# Redesigning a two-helix face against a DUF86 protein: a walk through the mutations

Our target is a DUF86 domain-containing protein from the actinobacterium Myceligenerans sp. TRM 65318; the sequence shown may be just one domain of it. The binder is a minibinder of 69 residues.

Target sequence: MTDIRQALTEKYGERTVTSLDDFLEHTGMAARLVAVGRDRFFADEFVMLAAEAVAIRLGESINRMDKNFLGDHGHLGLRPILSARHVIAHGYDIIDHEVLWDAYTNDLPPIASAVRRLLDVPEPESATAATLPTS

Starting binder sequence: SEEVKRLEELMKAVKEIIKILLALRKIVLKALFDAGASNEEADKVQDLFFEIFDILIEIYQEAKRRRDQ

This is the structural model for those sequences.
């Protein structure tokens, strides 16, 4: 079923593939957080705390990936996410709502889509019902 | 009170600088990958951004400590 996943596992290790799965899970959490709307995202302290936690988890998922994978697939844009996690981990009141809102609404969805295409995983909600053989 | 205002202005300025640099880092790393930079070259640039962020975080945290004294 997942020839791509087996090839990635053989080349970069299972930890990289499971980390990609974890990354996508956390992008889903980010999407749900912004789905509350900008007003609530900026006003609700618990939504902001959850958004910060998701950013840390996104960065940690990337940190577990094989370094050669990150280099070979630099077009995915995964490495820049580590900067947000780094700043939050060392001074979490520095990152403001605007930074996380912009990242989750503008930057993260194309990255998540690219990772889904790499893994041959359908888009959420709008995905076709059938899984098709790839390459 | 004047010292507190100065420290709060510095903290605000550092946060804005970090915001700009986070956006710029995305552009720089993408351009390097598009141009065929090696993994070693990309890692060096990423390390320099981390060093800049570490300095800015320290400036922020020191200002915060002084404000809170």
């Amino acid at each position: 079923m997942t020839d791509i996943r087996q090839a990635l596992t053989e080349k970069y290790g299972e930890r990289t593939v499971t980390s990609l799965d974890d990354f996508l899970e956390h992008t889903g959490m980010a999407a749900r957080l912004v789905a509350v709307g900008r007003d609530r995202f900026f006003a609700d302290e618990f939504v902001m705390l959850a958004a910060e936690a998701v950013a840390i988890r996104l960065g940690e998922s990337i940190n577990r990936m094989d370094k050669n994978f990150l280099g070979d697939h630099g077009h995915l844009g995964l490495r820049p996410i580590l900067s947000a996690r780094h700043v939050i981990a060392h001074g979490y009141d520095i990152i403001d709502h605007e930074v996380l809102w912009d990242a989750y609404t503008n930057d993260l969805p194309p990255i998540a889509s690219a990772v889904r295409r790499l893994l041959d995983v359908p888009e959420p909600e709008s995905a076709t019902a059938a899984t098709l053989p790839t390459s | 009170s004047e010292e507190v205002k100065r420290l709060e202005e510095l903290m605000k300025a550092v946060k804005e600088i970090i915001k700009i640099l986070l956006a710029l880092r995305k552009i720089v790393l993408k351009a390097l990958f598009d141009a065929g930079a090696s993994n070693e070259e990309a890692d060096k640039v990423q390390d320099l951004f981390f060093e800049i962020f570490d300095i800015l975080i320290e400036i922020y945290q020191e200002a915060k400590r002084r404000r809170d004294q």

The site is mostly helical, with a loop at one end. On the target, Lys67 and Arg79 supplied positive charge, while Leu82, Ser83, Val87 and Ile94 formed a largely greasy strip. Asp93, in the loop, and Asp107, in a helix, supplied negative charge.

The binder laid two helices over this surface. From helix 1, Ile18, Leu22 and Phe33 made nonpolar contacts, and Lys26 paired with target Asp107. From helix 2, Phe50, Phe53 and Ile57 covered the greasy strip, Asp43 paired with Arg79, and Lys64 paired with Asp93.

Everything here, structures and outcomes alike, was computed from modelled interfaces; nothing was measured at the bench. Each round mutated the best design so far, which I'll call the template.

## Leu29→Tyr + Ala42→Val

We began with two mutations near target Arg79. Binder Leu29, on helix 1, rested against Pro80. Binder Ala42, on helix 2, only grazed Arg79.

Together, the pair was predicted to stabilize the complex, and it became the new template. Tyr29 now covered both Arg79 and Pro80, and Val42 made a fuller contact with Arg79. The likely reason is the added side-chain size, though this round could not divide the credit.

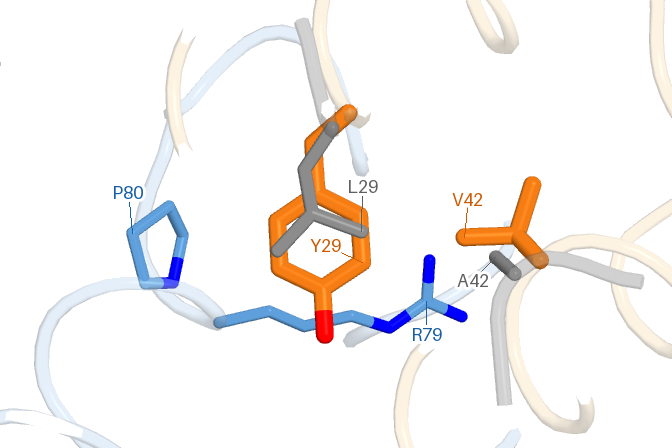
Close-up of Leu29→Tyr and Ala42→Val with target residues Arg79 and Pro80; old side chains are gray, new ones orange and the target's residues blue. Here and below, any dashes link polar atoms that lie close in one sampled model; the text follows the consensus of the predictions, so the two can differ.

## Asn39→Gln + Asp43→Gly

Next came two positions on helix 2. Asn39 sat against target Gly71, and Asp43 held a salt bridge with target Arg79.

The predicted stability hardly moved, so the template stayed. Gln39 kept the Gly71 contact, while Gly43, with no side chain to offer, held nothing steadily. Perhaps the salt bridge mattered little because Tyr29 and Val42 already covered Arg79.

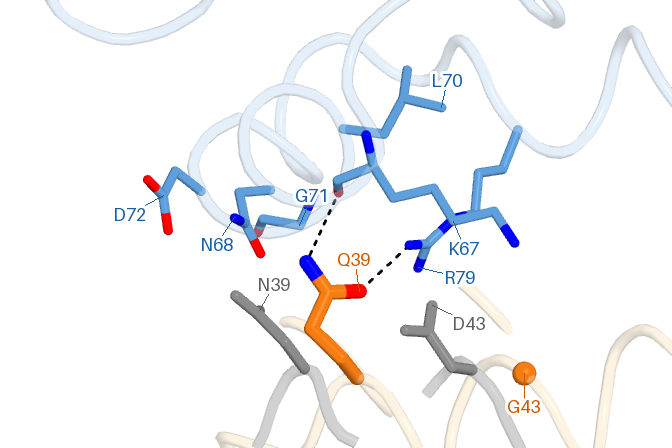
Close-up of Asn39→Gln and Asp43→Gly, with target residues including Gly71, Asp72 and Arg79.

## Asp43→Asn

This round took position 43 alone, trading the charged partner of target Arg79 for a neutral one of similar size.

Again, the mutation was predicted to leave stability about where it was, and the template carried on unchanged. Asn43 replaced the salt bridge with a hydrogen bond to Arg79. A polar link probably sufficed here, in keeping with the small effect of the previous round.

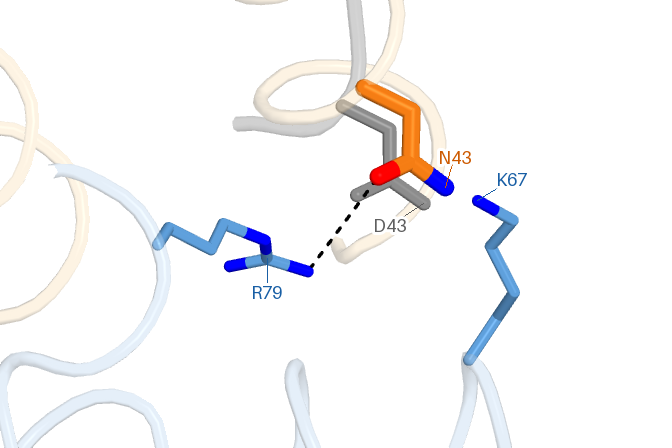
Close-up of Asp43→Asn with target residues Lys67 and Arg79.

## Gln46→Met

One turn further along helix 2, Gln46 lay near target Arg79 and Leu82 but made only slight contact with either. The mutation offered a greasy side chain instead.

No real change in stability was predicted, and the template was kept. Met46 found no lasting contact. Nearby, Leu22 shifted from Ser83 to Ala84, Arg25 lost its touch on Ser83, and Tyr29 gained a hydrogen bond to the backbone of Gly74. With so little contact at position 46 to begin with, there was probably little to lose.

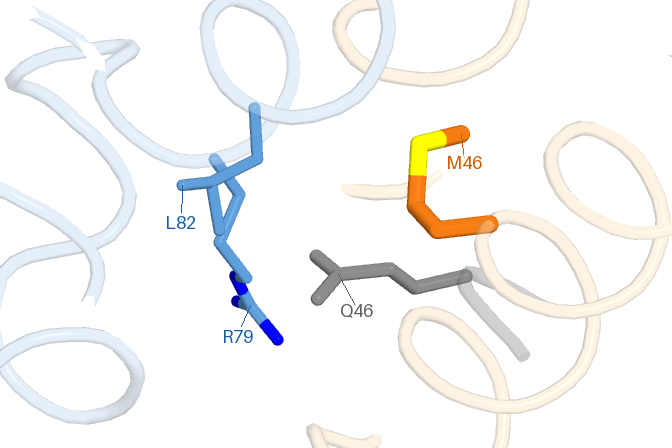
Close-up of Gln46→Met with target residues Arg79 and Leu82.

## Leu22→His + Phe33→Tyr

Back on helix 1, Leu22 pressed on target Ser83, and Phe33 covered Gly74 and His75. Both mutations brought in more polar rings.

The pair was predicted to destabilize the complex, and the template stood. The model gave no trustworthy placement of the new side chains, so there were no new contacts to interpret. A polar ring in place of Leu22 may have suited the greasy surroundings poorly, but the round did not separate the two mutations.

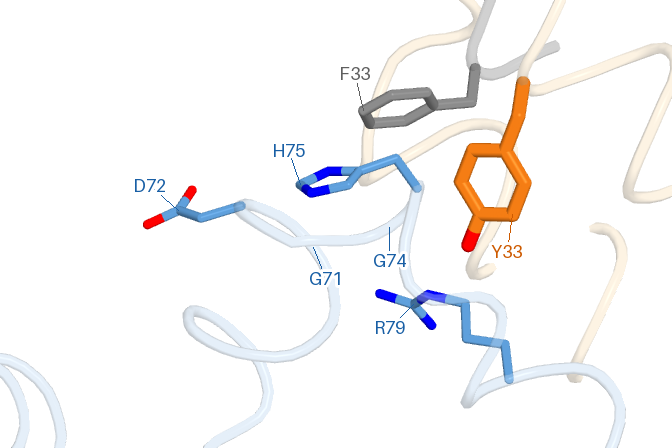
Close-up of Phe33→Tyr with target residues including Gly74, His75 and Arg79.

## Phe33→Asp + Tyr60→Gln

These mutations sat at opposite ends of the interface. Phe33 covered target Gly74 and His75; Tyr60, on helix 2, hydrogen-bonded to Asp93 and lay against Ile94.

Predicted stability was about level with the template, which was retained. Asp33 still touched Gly74 and hydrogen-bonded to the backbone of His75. Gln60 kept Ile94 but lost Asp93. Elsewhere, Ile57 gained Gly91, while Ile18 lost Val87, Asn39 lost Gly71 and Asp43 lost its salt bridge. Gains and losses may have offset each other, but the contacts do not settle it.

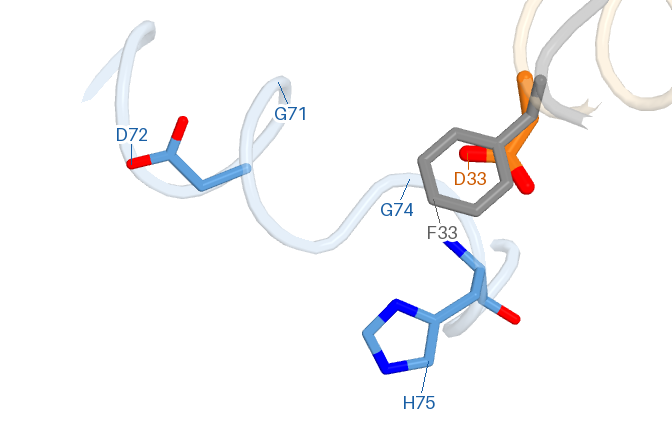
Close-up of Phe33→Asp with target residues Gly71, Asp72, Gly74 and His75.

## Asp43→Glu + Phe53→Val

Asp43 was still paired with target Arg79, and Phe53 sat in the greasy strip against Ser83 and Val87. One mutation lengthened an acid; the other shrank an aromatic ring to a small aliphatic group.

The combination was predicted to destabilize the complex, so it was not carried forward. There was no reliable pose to read. Since position 43 had tolerated both Gly and Asn, the loss of Phe53's bulk is the likelier culprit, though it was never tested alone.

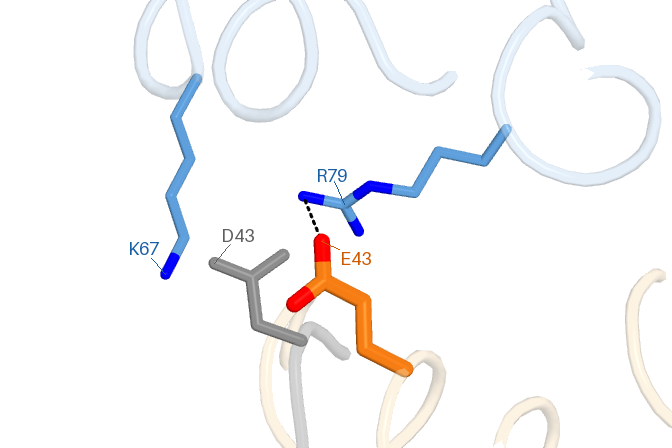
Close-up of Asp43→Glu with target residues Lys67 and Arg79.

## Ile18→Phe + Ile57→Tyr

Here two isoleucines, one from each helix, met the same part of the target: Ile18 touched Val87 and Ile94, and Ile57 touched Val87 and His90. Both became larger aromatics.

This was predicted to destabilize the complex severely, and the template remained in place. The model could not place the new rings with confidence. Two larger side chains sharing one region may simply have been too bulky, but which of them did the harm is unknown.

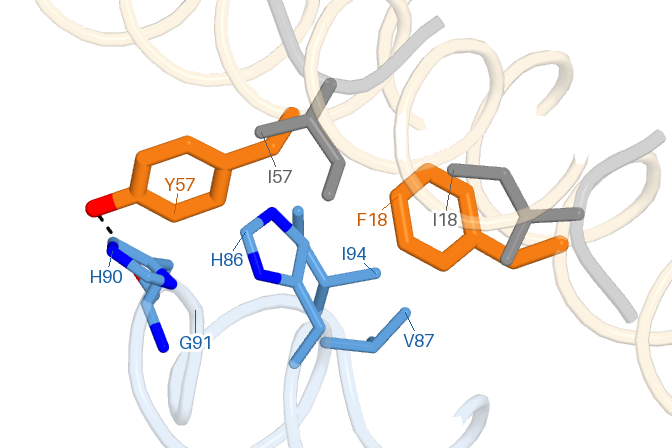
Close-up of Ile18→Phe and Ile57→Tyr, with target residues including Val87, His90 and Ile94.

## Gln61→His

Gln61, on helix 2, reached the target through a hydrogen bond to the backbone of His90.

Swapping it for His was predicted to make no clear difference, and the template did not change. His61 gave up that bond for light touches on His90, Gly91 and Tyr92. The original bond probably contributed little.

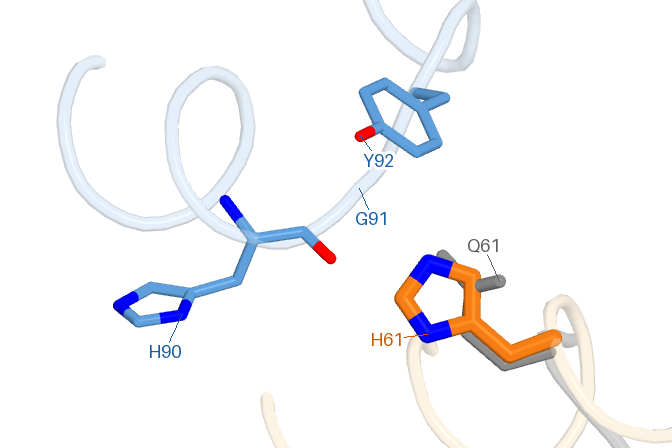
Close-up of Gln61→His with target residues His90, Gly91 and Tyr92.

## Asn39→Ser

Position 39 returned, this time alone. Asn39 rested on target Gly71, and Ser is shorter.

The outcome was another near tie in predicted stability, leaving the template as it was. Ser39 only skimmed Gly71 and Arg79; Val42 lost Arg79, while Leu22 picked up Ala84. Like the earlier Gln, Ser is small or flexible enough to be accommodated, and this edge contact seems to carry little weight.

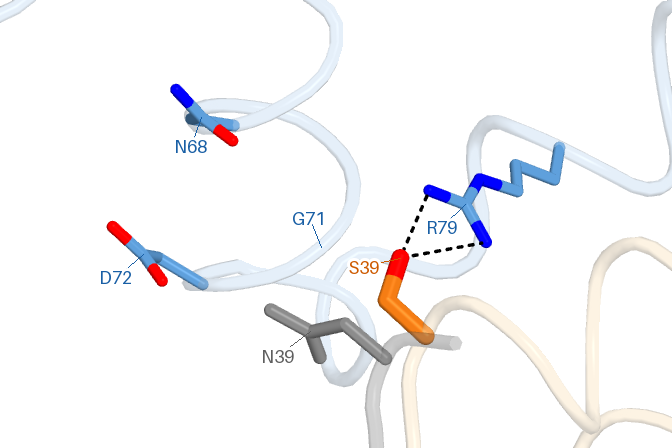
Close-up of Asn39→Ser, with target residues including Gly71, Asp72 and Arg79.

## Tyr29→Val

Now the template's own Tyr29 was put to the test. It covered target Arg79 and Pro80, and Val would replace its ring with a much smaller group.

The mutation was predicted to destabilize the complex by a wide margin, and Tyr29 was kept. No dependable pose emerged for Val29. The probable reason is lost size: Val is smaller than both Tyr and the original Leu, leaving less to cover Pro80.

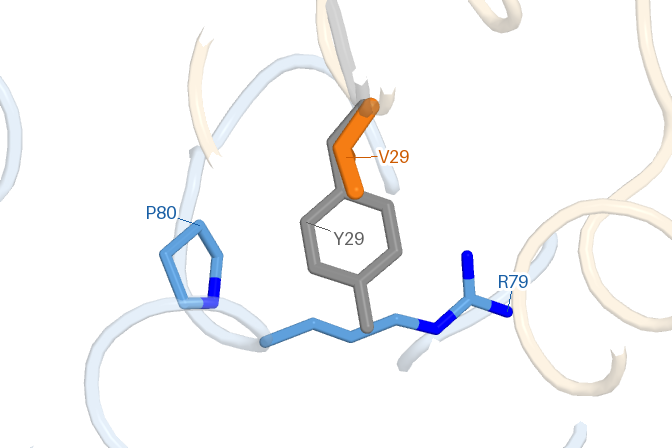
Tyr29→Val, with the variant laid onto the earlier design's pose, beside target residues Arg79 and Pro80.

## Gln46→Glu

Position 46 came back with a charge. Gln46 was still making only faint contact with target Arg79 and Leu82.

This mutation was predicted to stabilize the complex, and the design carrying Glu46 became the new template. Glu46 formed a salt bridge with Arg79. Opposite charge is the natural explanation, and it fits the lack of benefit from uncharged Met at the same position.

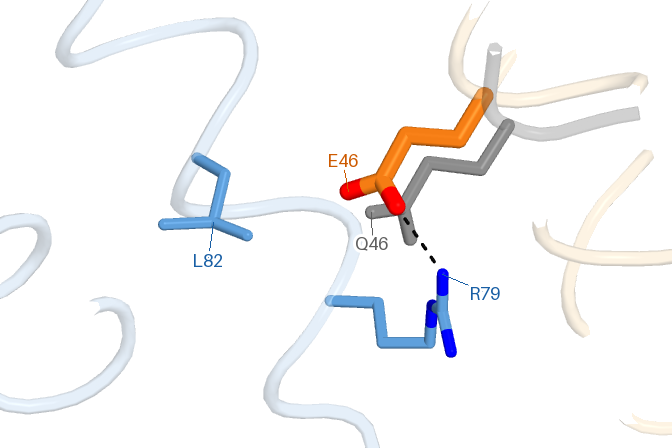
Close-up of Gln46→Glu with target residues Arg79 and Leu82.

## Phe33→Tyr

Phe33→Tyr was now tried by itself, with Phe33 still lying over target Gly74 and His75.

Predicted stability was essentially unchanged, so Phe33 stayed in the template. Tyr33 kept both contacts and added a hydrogen bond to Arg79. That bond may have been redundant, as Arg79 already had several partners. The result also shifts suspicion for the earlier paired loss towards Leu22→His, although the template had since changed.

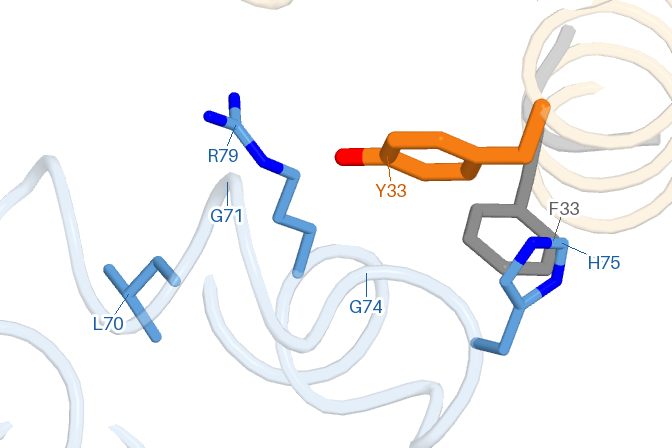
Close-up of Phe33→Tyr, with target residues including Gly74, His75 and Arg79.

## Tyr60→Ile

Tyr60 combined a hydrogen bond to target Asp93 with contact against Ile94. Ile could offer only the greasy half.

The mutation was predicted to destabilize the complex, and the template kept its Tyr. Ile60 held on to Ile94 but lost Asp93. A nonpolar group probably serves poorly beside that acid; Gln, which stayed polar, had been tolerated when paired with Phe33→Asp.

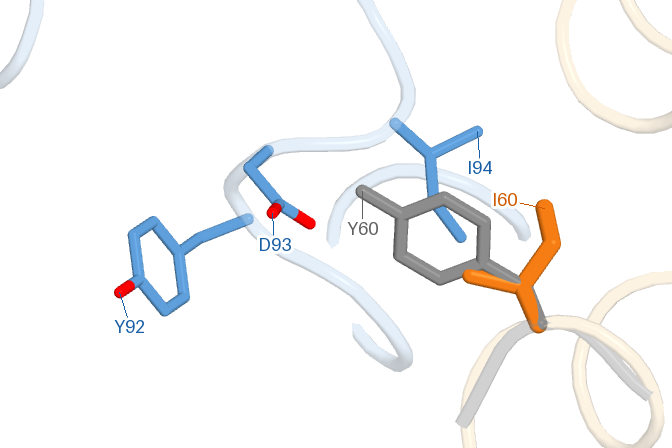
Close-up of Tyr60→Ile with target residues Tyr92, Asp93 and Ile94.

## Arg25→Glu

Arg25, on helix 1, hydrogen-bonded to the backbone of target Pro80 and lay against Pro80 and Ser83. The mutation reversed its charge.

It was predicted to stabilize the complex strongly, and the Glu25 design became the template. Glu25 made a hydrogen bond to Ser83 and gave up the Pro80 contacts. Removing a positive charge from the neighbourhood of Arg79 may have helped, but the listed contacts alone do not explain so large a gain.

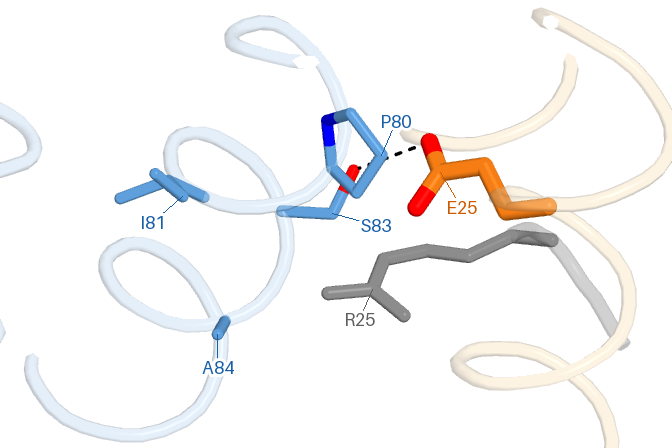
Close-up of Arg25→Glu with target residues Pro80, Ile81, Ser83 and Ala84.

## Lys15→Ala

Lys15, near the start of helix 1, lay along target Ile94. Ala would remove both its length and its charge.

Little change in stability was predicted, and Lys15 was retained. Ala15 just brushed Ile94, suggesting that the longer side chain had added little there.

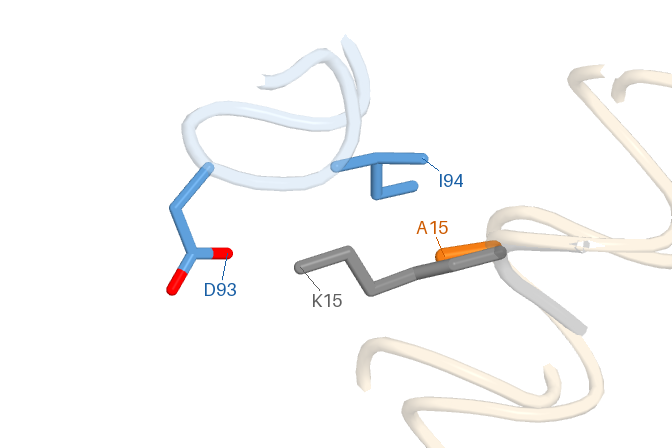
Close-up of Lys15→Ala with target residues Asp93 and Ile94.

## The final design

The best design was therefore the template from the Arg25→Glu round, carrying Glu25, Tyr29, Val42 and Glu46. It was predicted to be far more stable in complex than the starting design. In its model, Glu46 bridged to both Lys67 and Arg79 on the target.

Final binder sequence: SEEVKRLEELMKAVKEIIKILLALEKIVYKALFDAGASNEEVDKVEDLFFEIFDILIEIYQEAKRRRDQ

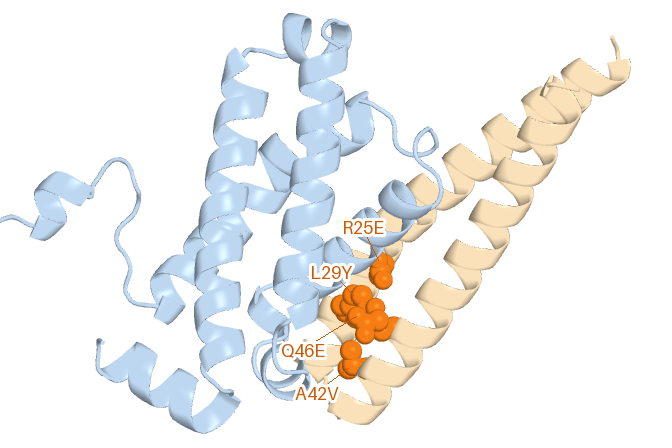
The whole final complex, with the target pale blue, the binder pale orange and the side chains that differ from the start shown as orange spheres.

## What this target wants from a binder

The predictions favor a binder that treats target Arg79 and Pro80 as a focal point. Position 29 wants a large side chain, with Tyr the best supported and Val to be avoided. Position 46 wants an acid to face Arg79. Position 25 favored Glu over Arg, even though the reason is only partly visible. Val42 arrived together with Tyr29, so its own value remains open.

Across the greasy strip, the safest course is to keep Ile18, Leu22, Phe53 and Ile57. Replacements there were predicted to do harm, but always in pairs, so the evidence for any single position is indirect. At position 60, Tyr suits the junction of Asp93 and Ile94, and a purely greasy Ile is best avoided.

Other positions looked forgiving. Residues 15, 39, 43 and 61 accepted changes with little predicted effect, and Phe33 accepted Tyr. Asp43 shows that a visible salt bridge need not be a decisive one. Phe50, Asp54, Lys26 and Lys64 also made contacts in the final model, but they were never mutated, so their importance is still an open question.